# Nanobody design against a streptococcal YukD-like protein

The site on this ubiquitin-binding YukD-like protein from Streptococcus mixes leucines and isoleucines with charged and polar residues, across both strand and helix. A binder has to cover the nonpolar surface without leaving the neighboring polar groups cut off from water and short of partners.

The target sequence, which may be one domain of the protein, is: MAFENIDITIEYQNKQIDLRISRGLTLIRLEELLKELNILEQLGLNEDSDKKWELHLKNKNITVNRFEMLVNFPLGNGDILEIETYDI

The starting nanobody (VHH) is: EVQLVESGGGVVQPGRSLRLSCAASGFTFSKYTMHWVRQAPGKGLEWIGNIAPESIEFYNPSLKSLVTISRDDSTNTLYLQMNSLRAEDTAIYYCAKNSIPFSVVLGISGLDYWGKGTLVTVSS

Predicted structure:
Amino acid sequence: MAFENIDITIEYQNKQIDLRISRGLTLIRLEELLKELNILEQLGLNEDSDKKWELHLKNKNITVNRFEMLVNFPLGNGDILEIETYDI
Amino acid sequence: EVQLVESGGGVVQPGRSLRLSCAASGFTFSKYTMHWVRQAPGKGLEWIGNIAPESIEFYNPSLKSLVTISRDDSTNTLYLQMNSLRAEDTAIYYCAKNSIPFSVVLGISGLDYWGKGTLVTVSS
Repeated sequence: MAFENIDITIEYQNKQIDLRISRGLTLIRLEELLKELNILEQLGLNEDSDKKWELHLKNKNITVNRFEMLVNFPLGNGDILEIETYDI
Repeated sequence: EVQLVESGGGVVQPGRSLRLSCAASGFTFSKYTMHWVRQAPGKGLEWIGNIAPESIEFYNPSLKSLVTISRDDSTNTLYLQMNSLRAEDTAIYYCAKNSIPFSVVLGISGLDYWGKGTLVTVSS
């Protein structure tokens, strides 16, 4: 079954990339694809072995299950997923 | 041999929609990010956007509201849907292939094969 697409923004610090994705992706799968496609360097994220990063909903007070499909998230067109880094 | 053949261009009236196609051959289409780029008369190349493996789409922010890129890996075909066309959308539209599989560039650097383009003229 095909899932509806959604327009979102990936943000890291002061850089943004607009993309359109299937709501059938899980958050963790989206993170994997951003890494596999080498897009993170274009956002200025250095893949340092001492840091991990995750996507989270910007300006929404909601905890999300990273293994759930995006269709189950309160995401609308134009919403922002922010990359947060943290030390291992 | 890699081949990219665009089609679907022509003359359209302002406010109308148009869908362009790009038939691809000579490589494993599903492994590559595919791009649309355009060139208006007397202007430089303008990157429109791309669609990566697993159909993740990336767009030029100034064009995002006007276009949708899609792909059909079963027929090796790339599509560009354009809506609410304006005179400034008159251009030659090219499809292009990312040089490296499973990678994305946000722009025209690193595109190794280009089609010959299809002309879209938006005229009242």

All structures here are predicted, and every effect on binding is a model's judgment of the interface rather than a measurement. Residues are numbered sequentially along each chain, not by an antibody scheme. Each step mutates the best design so far, beginning with the starting nanobody, which the model cannot place on the target with confidence.

Step 1. I56→Y, in CDR2, scores below the starting design and is dropped. Neither version has a reliable modelled position on the target, so contacts cannot explain the difference.

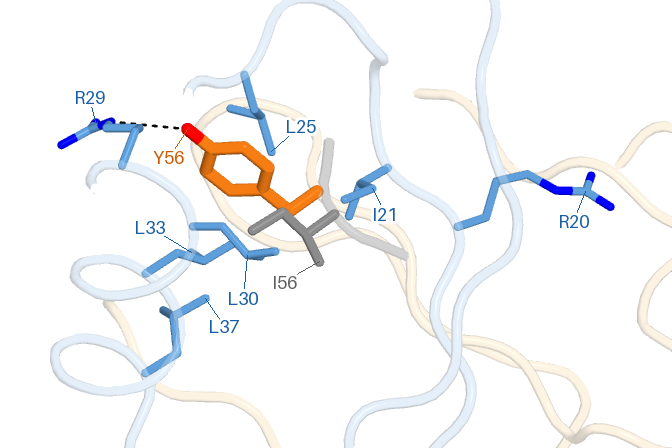
I56→Y, with the old side chain in gray, the new one in orange, and target residues including I21, L33 and L37 in blue. The close-ups each come from a single predicted structure, whose polar contacts are dashed; only those that persist from model to model count as bonds in the text.

Step 2. P53→I/I56→V, both in CDR2, outperforms the starting design in silico and is kept. A confident complex now appears, with binder I53 against the target's helical L33 and L37, and binder V56 against target I21 and L37. These branched nonpolar side chains plausibly suit the aliphatic patch, though neither mutation can be credited alone.

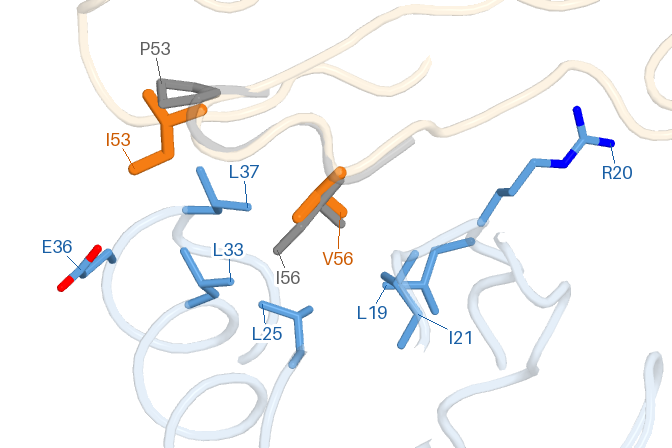
P53→I/I56→V with target residues including I21, L33 and L37.

Step 3. With E54→A/F58→Y, predicted affinity is far lower, and the pair is discarded. Beforehand, binder E54 forms a salt bridge with target R29 and lies against L33, while binder F58 covers target I17, L19 and I39. Afterward, the model finds no dependable complex. Losing the charge pair or bringing a hydroxyl to a nonpolar surface could each contribute.

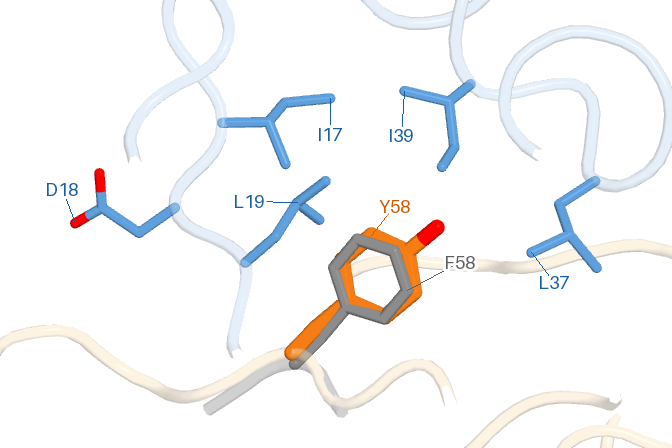
F58→Y with target residues including I17, L19 and I39.

Step 4. V56→L/F102→N is disfavored by the calculation and is not kept. The longer leucine meets target L19 and L33 in place of I21 and L37. In CDR3, residue 102 only grazes target E36 and L37 in either form. The visible change is thus at 56, but this step does not separate the two mutations.

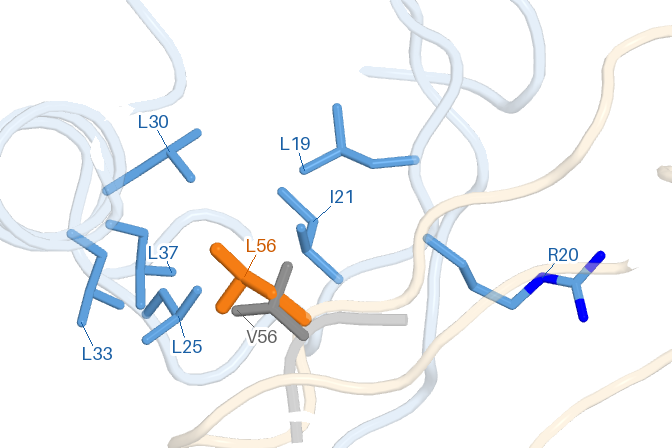
V56→L among target residues including L19, I21, L33 and L37.

Step 5. I53→N makes the design far less likely to bind, by the model, so isoleucine stays. It rests on target L33 and L37, whereas the asparagine variant cannot be placed reliably. The two side chains are broadly similar in size, which suggests that the polar amide is a poor partner for these leucines.

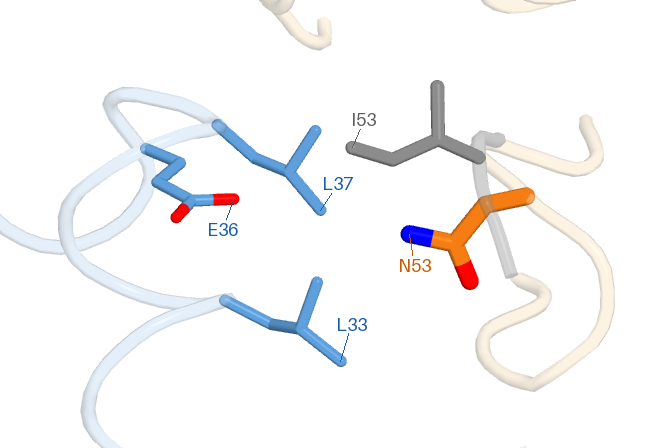
I53→N beside target L33, E36 and L37.

Step 6. V104→Y, in CDR3, scores far below the best design so far and is dropped. The valine nestles against target L37 and I39, while its backbone hydrogen-bonds to the L37 backbone and to Q42. With tyrosine, no confident complex remains. A large ring probably cannot fit where the two main chains approach so closely.

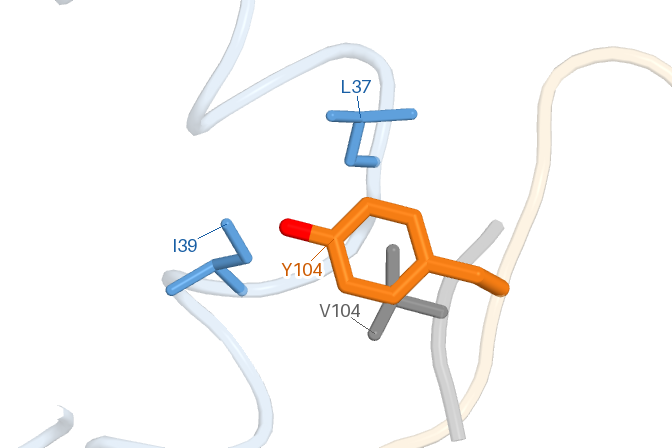
V104→Y beside target L37 and I39.

Step 7. Y59→F, in CDR2, is favored by the calculation and is carried forward. Tyrosine lies against target R20, and phenylalanine extends that contact to D18 and L19. Elsewhere, the backbone of framework V67 gains a hydrogen bond to target R20 and binder L106 reaches target Q42, while binder V56 loses target L37. Removing the hydroxyl may let the ring settle more easily along the strand.

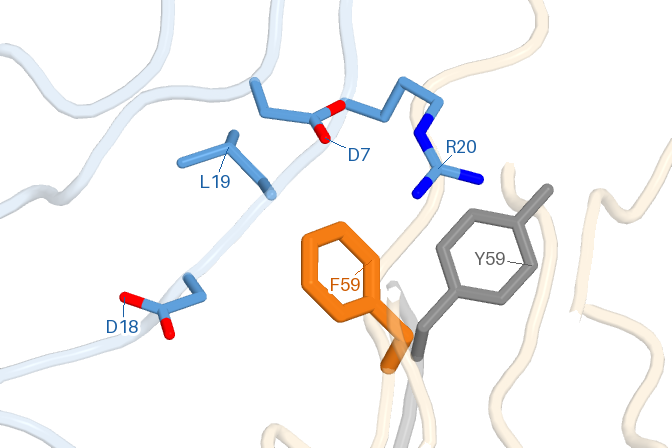
Y59→F with target D7, D18, L19 and R20.

Step 8. I53→N, now in the design carrying F59, again underperforms in silico by a wide margin and is discarded. Where isoleucine covers target L33 and L37, asparagine only brushes L33, and binder E54 loses both target L33 and its salt bridge to R29. New contacts do not compensate: binder S55 bonds backbone to backbone with target S22 and meets L25, and binder F59 reaches target D7. I53 seems to hold this part of CDR2 against the helix.

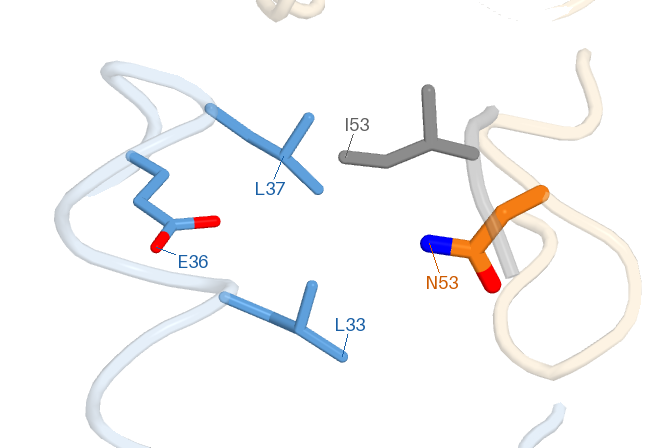
I53→N with target L33, E36 and L37.

Step 9. F59→L leaves predicted affinity about the same, and F59 is retained. Leucine still lies against target R20, but exchanges the packing on D18 and L19 for a main-chain hydrogen bond with D18. Framework K64 also comes to rest against target D18. An aromatic ring therefore appears dispensable here.

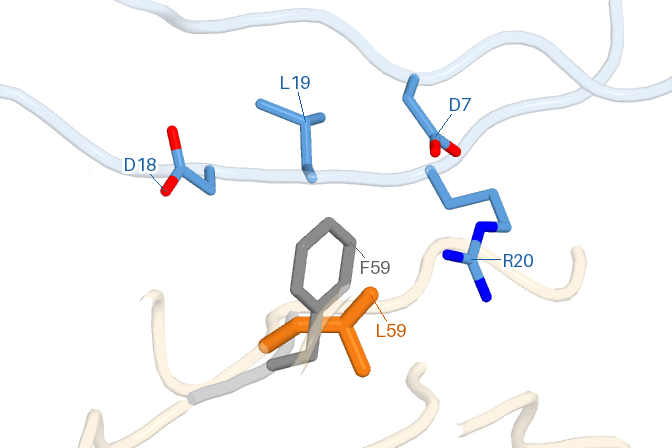
F59→L with target D7, D18, L19 and R20.

Step 10. F59→Q scores below the best design so far and is dropped. Glutamine makes the same main-chain bond to target D18 as leucine, but keeps none of phenylalanine's packing on D18, L19 and R20. Binder K64 loses its backbone hydrogen bond to target R20, although binder L106 gains target I39. Alongside tyrosine and leucine, this suggests that a fully nonpolar side chain suits position 59, perhaps by lying on the arginine's hydrocarbon stem.

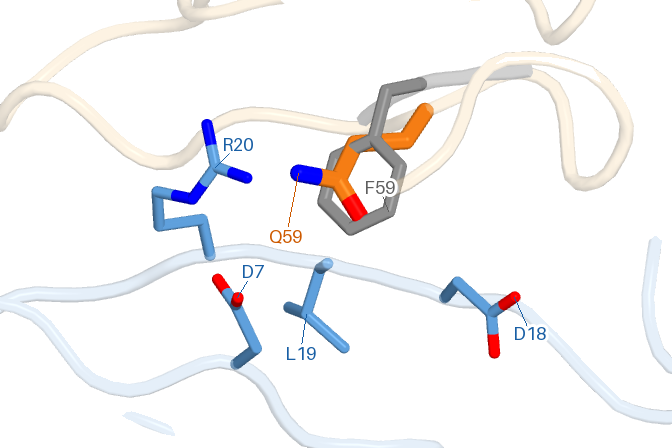
F59→Q with target D7, D18, L19 and R20.

Step 11. A52→M/E57→W, both in CDR2, is strongly disfavored by the calculation and is not kept. Binder A52 sits against target L37, and binder E57 engages target R20 through packing, a salt bridge and a hydrogen bond between backbones. The mutant has no trustworthy placement. Both replacements add bulk, so crowding is plausible, but either could be responsible.

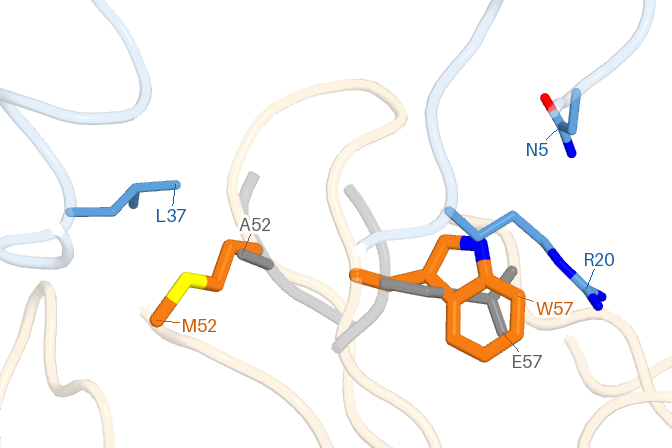
A52→M/E57→W with target N5, R20 and L37.

Step 12. F102→M/V104→I lowers predicted affinity and is discarded. Binder residue 102 still only skims target E36 and L37. Isoleucine at 104 keeps target I39 but loses valine's packing on L37 and its backbone hydrogen bonds to L37 and Q42. Even one extra carbon may displace the loop, although an effect of M102 cannot be excluded.

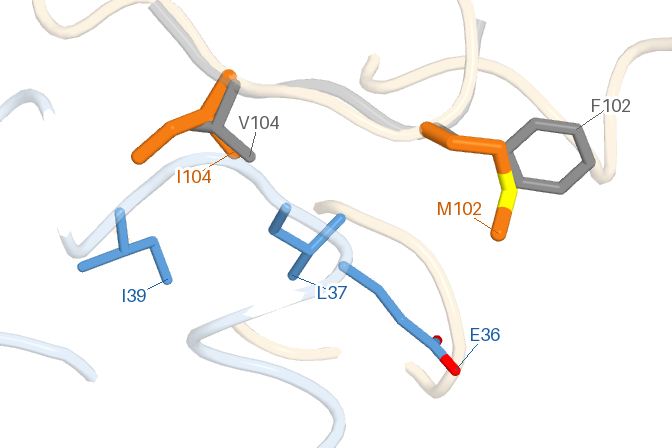
F102→M/V104→I with target E36, L37 and I39.

Step 13. E57→M/S103→M is more likely to bind, by the model, and becomes the best design so far. Binder M57 gives up the salt bridge to target R20 but preserves the packing and backbone bond. Binder M103 lies against target N38, where serine hardly reaches L37 or N38. Meanwhile, binder V56 regains target L37, binder F59 loses target D18 and L19, and binder L106 loses target Q42. The charge at 57 appears unnecessary, but the gain cannot be assigned to either methionine alone.

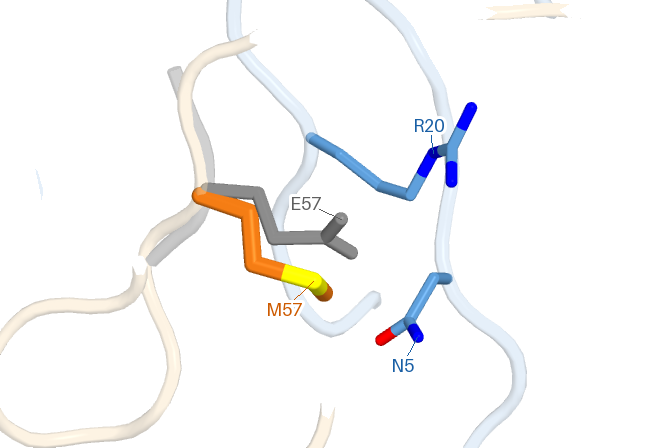
E57→M beside target N5 and R20.

Step 14. V56→L, this time alone, underperforms in silico, and valine stays. Leucine keeps target I21 and adds L19 and L33, but loses L37, as in step 4. Touching more residues does not ensure a better fit, and the compact valine probably sits more comfortably between strand and helix.

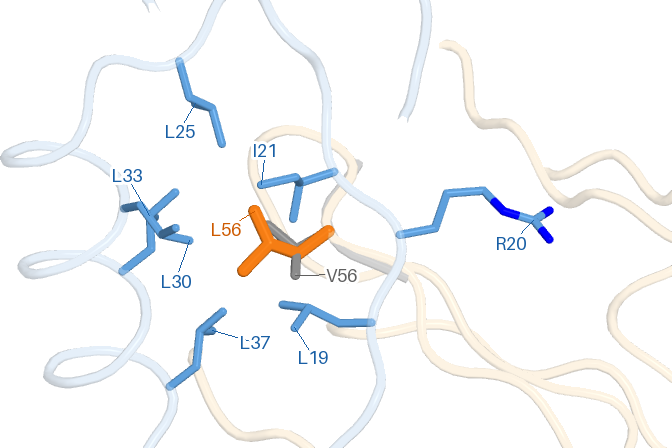
V56→L with target residues including L19, I21, L33 and L37.

Step 15. N98→A, in CDR3, scores about level with the best design so far and is not adopted. Neither side chain makes a persistent contact with the target, which is consistent with the neutral result.

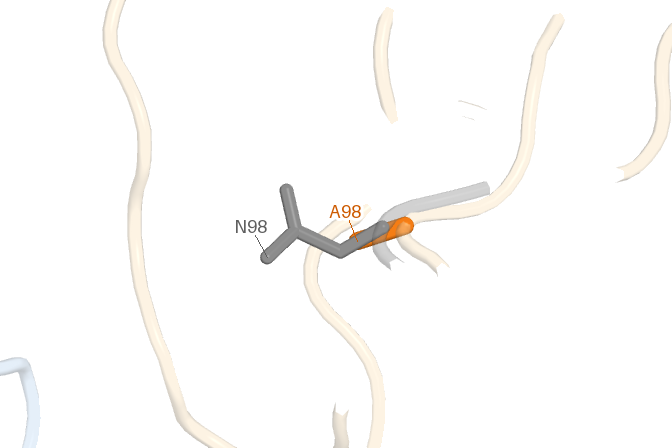
N98→A, with no target residue near enough to be drawn.

Step 16. F58→Y on its own gives far lower predicted affinity and is dropped. The ring still meets target I17 and L19 but no longer I39. In CDR3, V104 also loses target I39 and L106 loses target I17, while V56 in CDR2 gains target L19. The hydroxyl probably intrudes on a nonpolar cluster shared by both loops. This could account for step 3, leaving the cost of E54→A unknown.

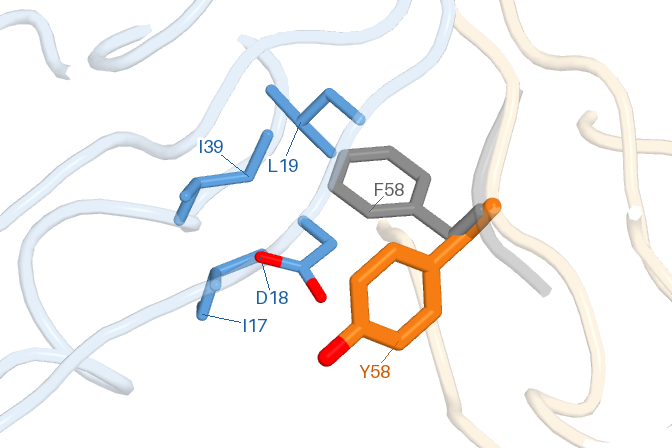
F58→Y with target I17, D18, L19 and I39.

Step 17. V56→T/F59→R is far less likely to bind, by the model, and is discarded. Before the change, binder V56 touches target I21 and L37, and binder F59 touches target R20. After it, the complex is too uncertain to read. Threonine would bring a hydroxyl to the aliphatic patch and arginine a like charge beside target R20, and either might explain the drop.

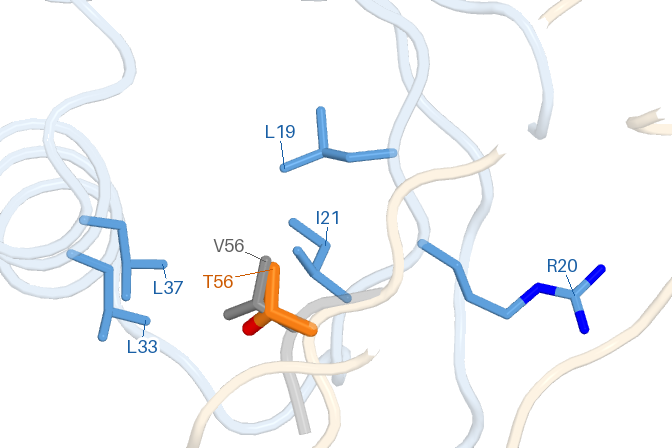
V56→T with target residues including I21, L33 and L37.

The best design overall comes from step 13 and carries P53→I/I56→V/E57→M/Y59→F/S103→M. It scores far above the start and has a confidently predicted interface.

Its sequence is: EVQLVESGGGVVQPGRSLRLSCAASGFTFSKYTMHWVRQAPGKGLEWIGNIAIESVMFFNPSLKSLVTISRDDSTNTLYLQMNSLRAEDTAIYYCAKNSIPFMVVLGISGLDYWGKGTLVTVSS

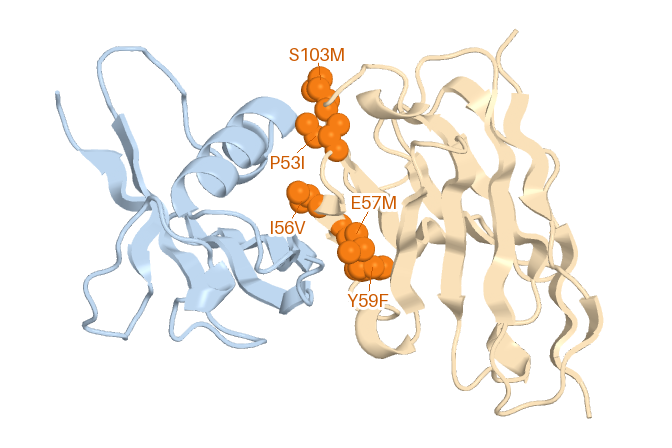
The whole final complex, with the target in pale blue, the binder in pale orange, and side chains that differ from the start as orange spheres.

For this target, the predictions favor closely fitted nonpolar side chains, mostly from CDR2. They support isoleucine at 53 on target L33 and L37, a compact valine at 56 on target I21 and L37, and phenylalanine at 58 on target I17, L19 and I39. Position 59 accepts phenylalanine or leucine against target R20. From CDR3, V104 appears small enough to let its backbone bond to target L37 and Q42, while L106 covers target I17. Methionines at 57 and 103 are favored as a pair.

Polar contacts surround this modelled core. Binder E54 pairs with target R29, and framework K64 with target D18. Target R20 hydrogen-bonds to binder T68 and to the backbones of binder M57, K64 and V67, with no apparent need for an acid at 57.

The calculations argue against an amide at binder position 53 or 59, a ring hydroxyl at 59 and especially at 58, leucine or tyrosine at 56, and added bulk at 104. They also disfavor enlarging 52 and 57 together, and combining a polar residue at 56 with a positive one at 59.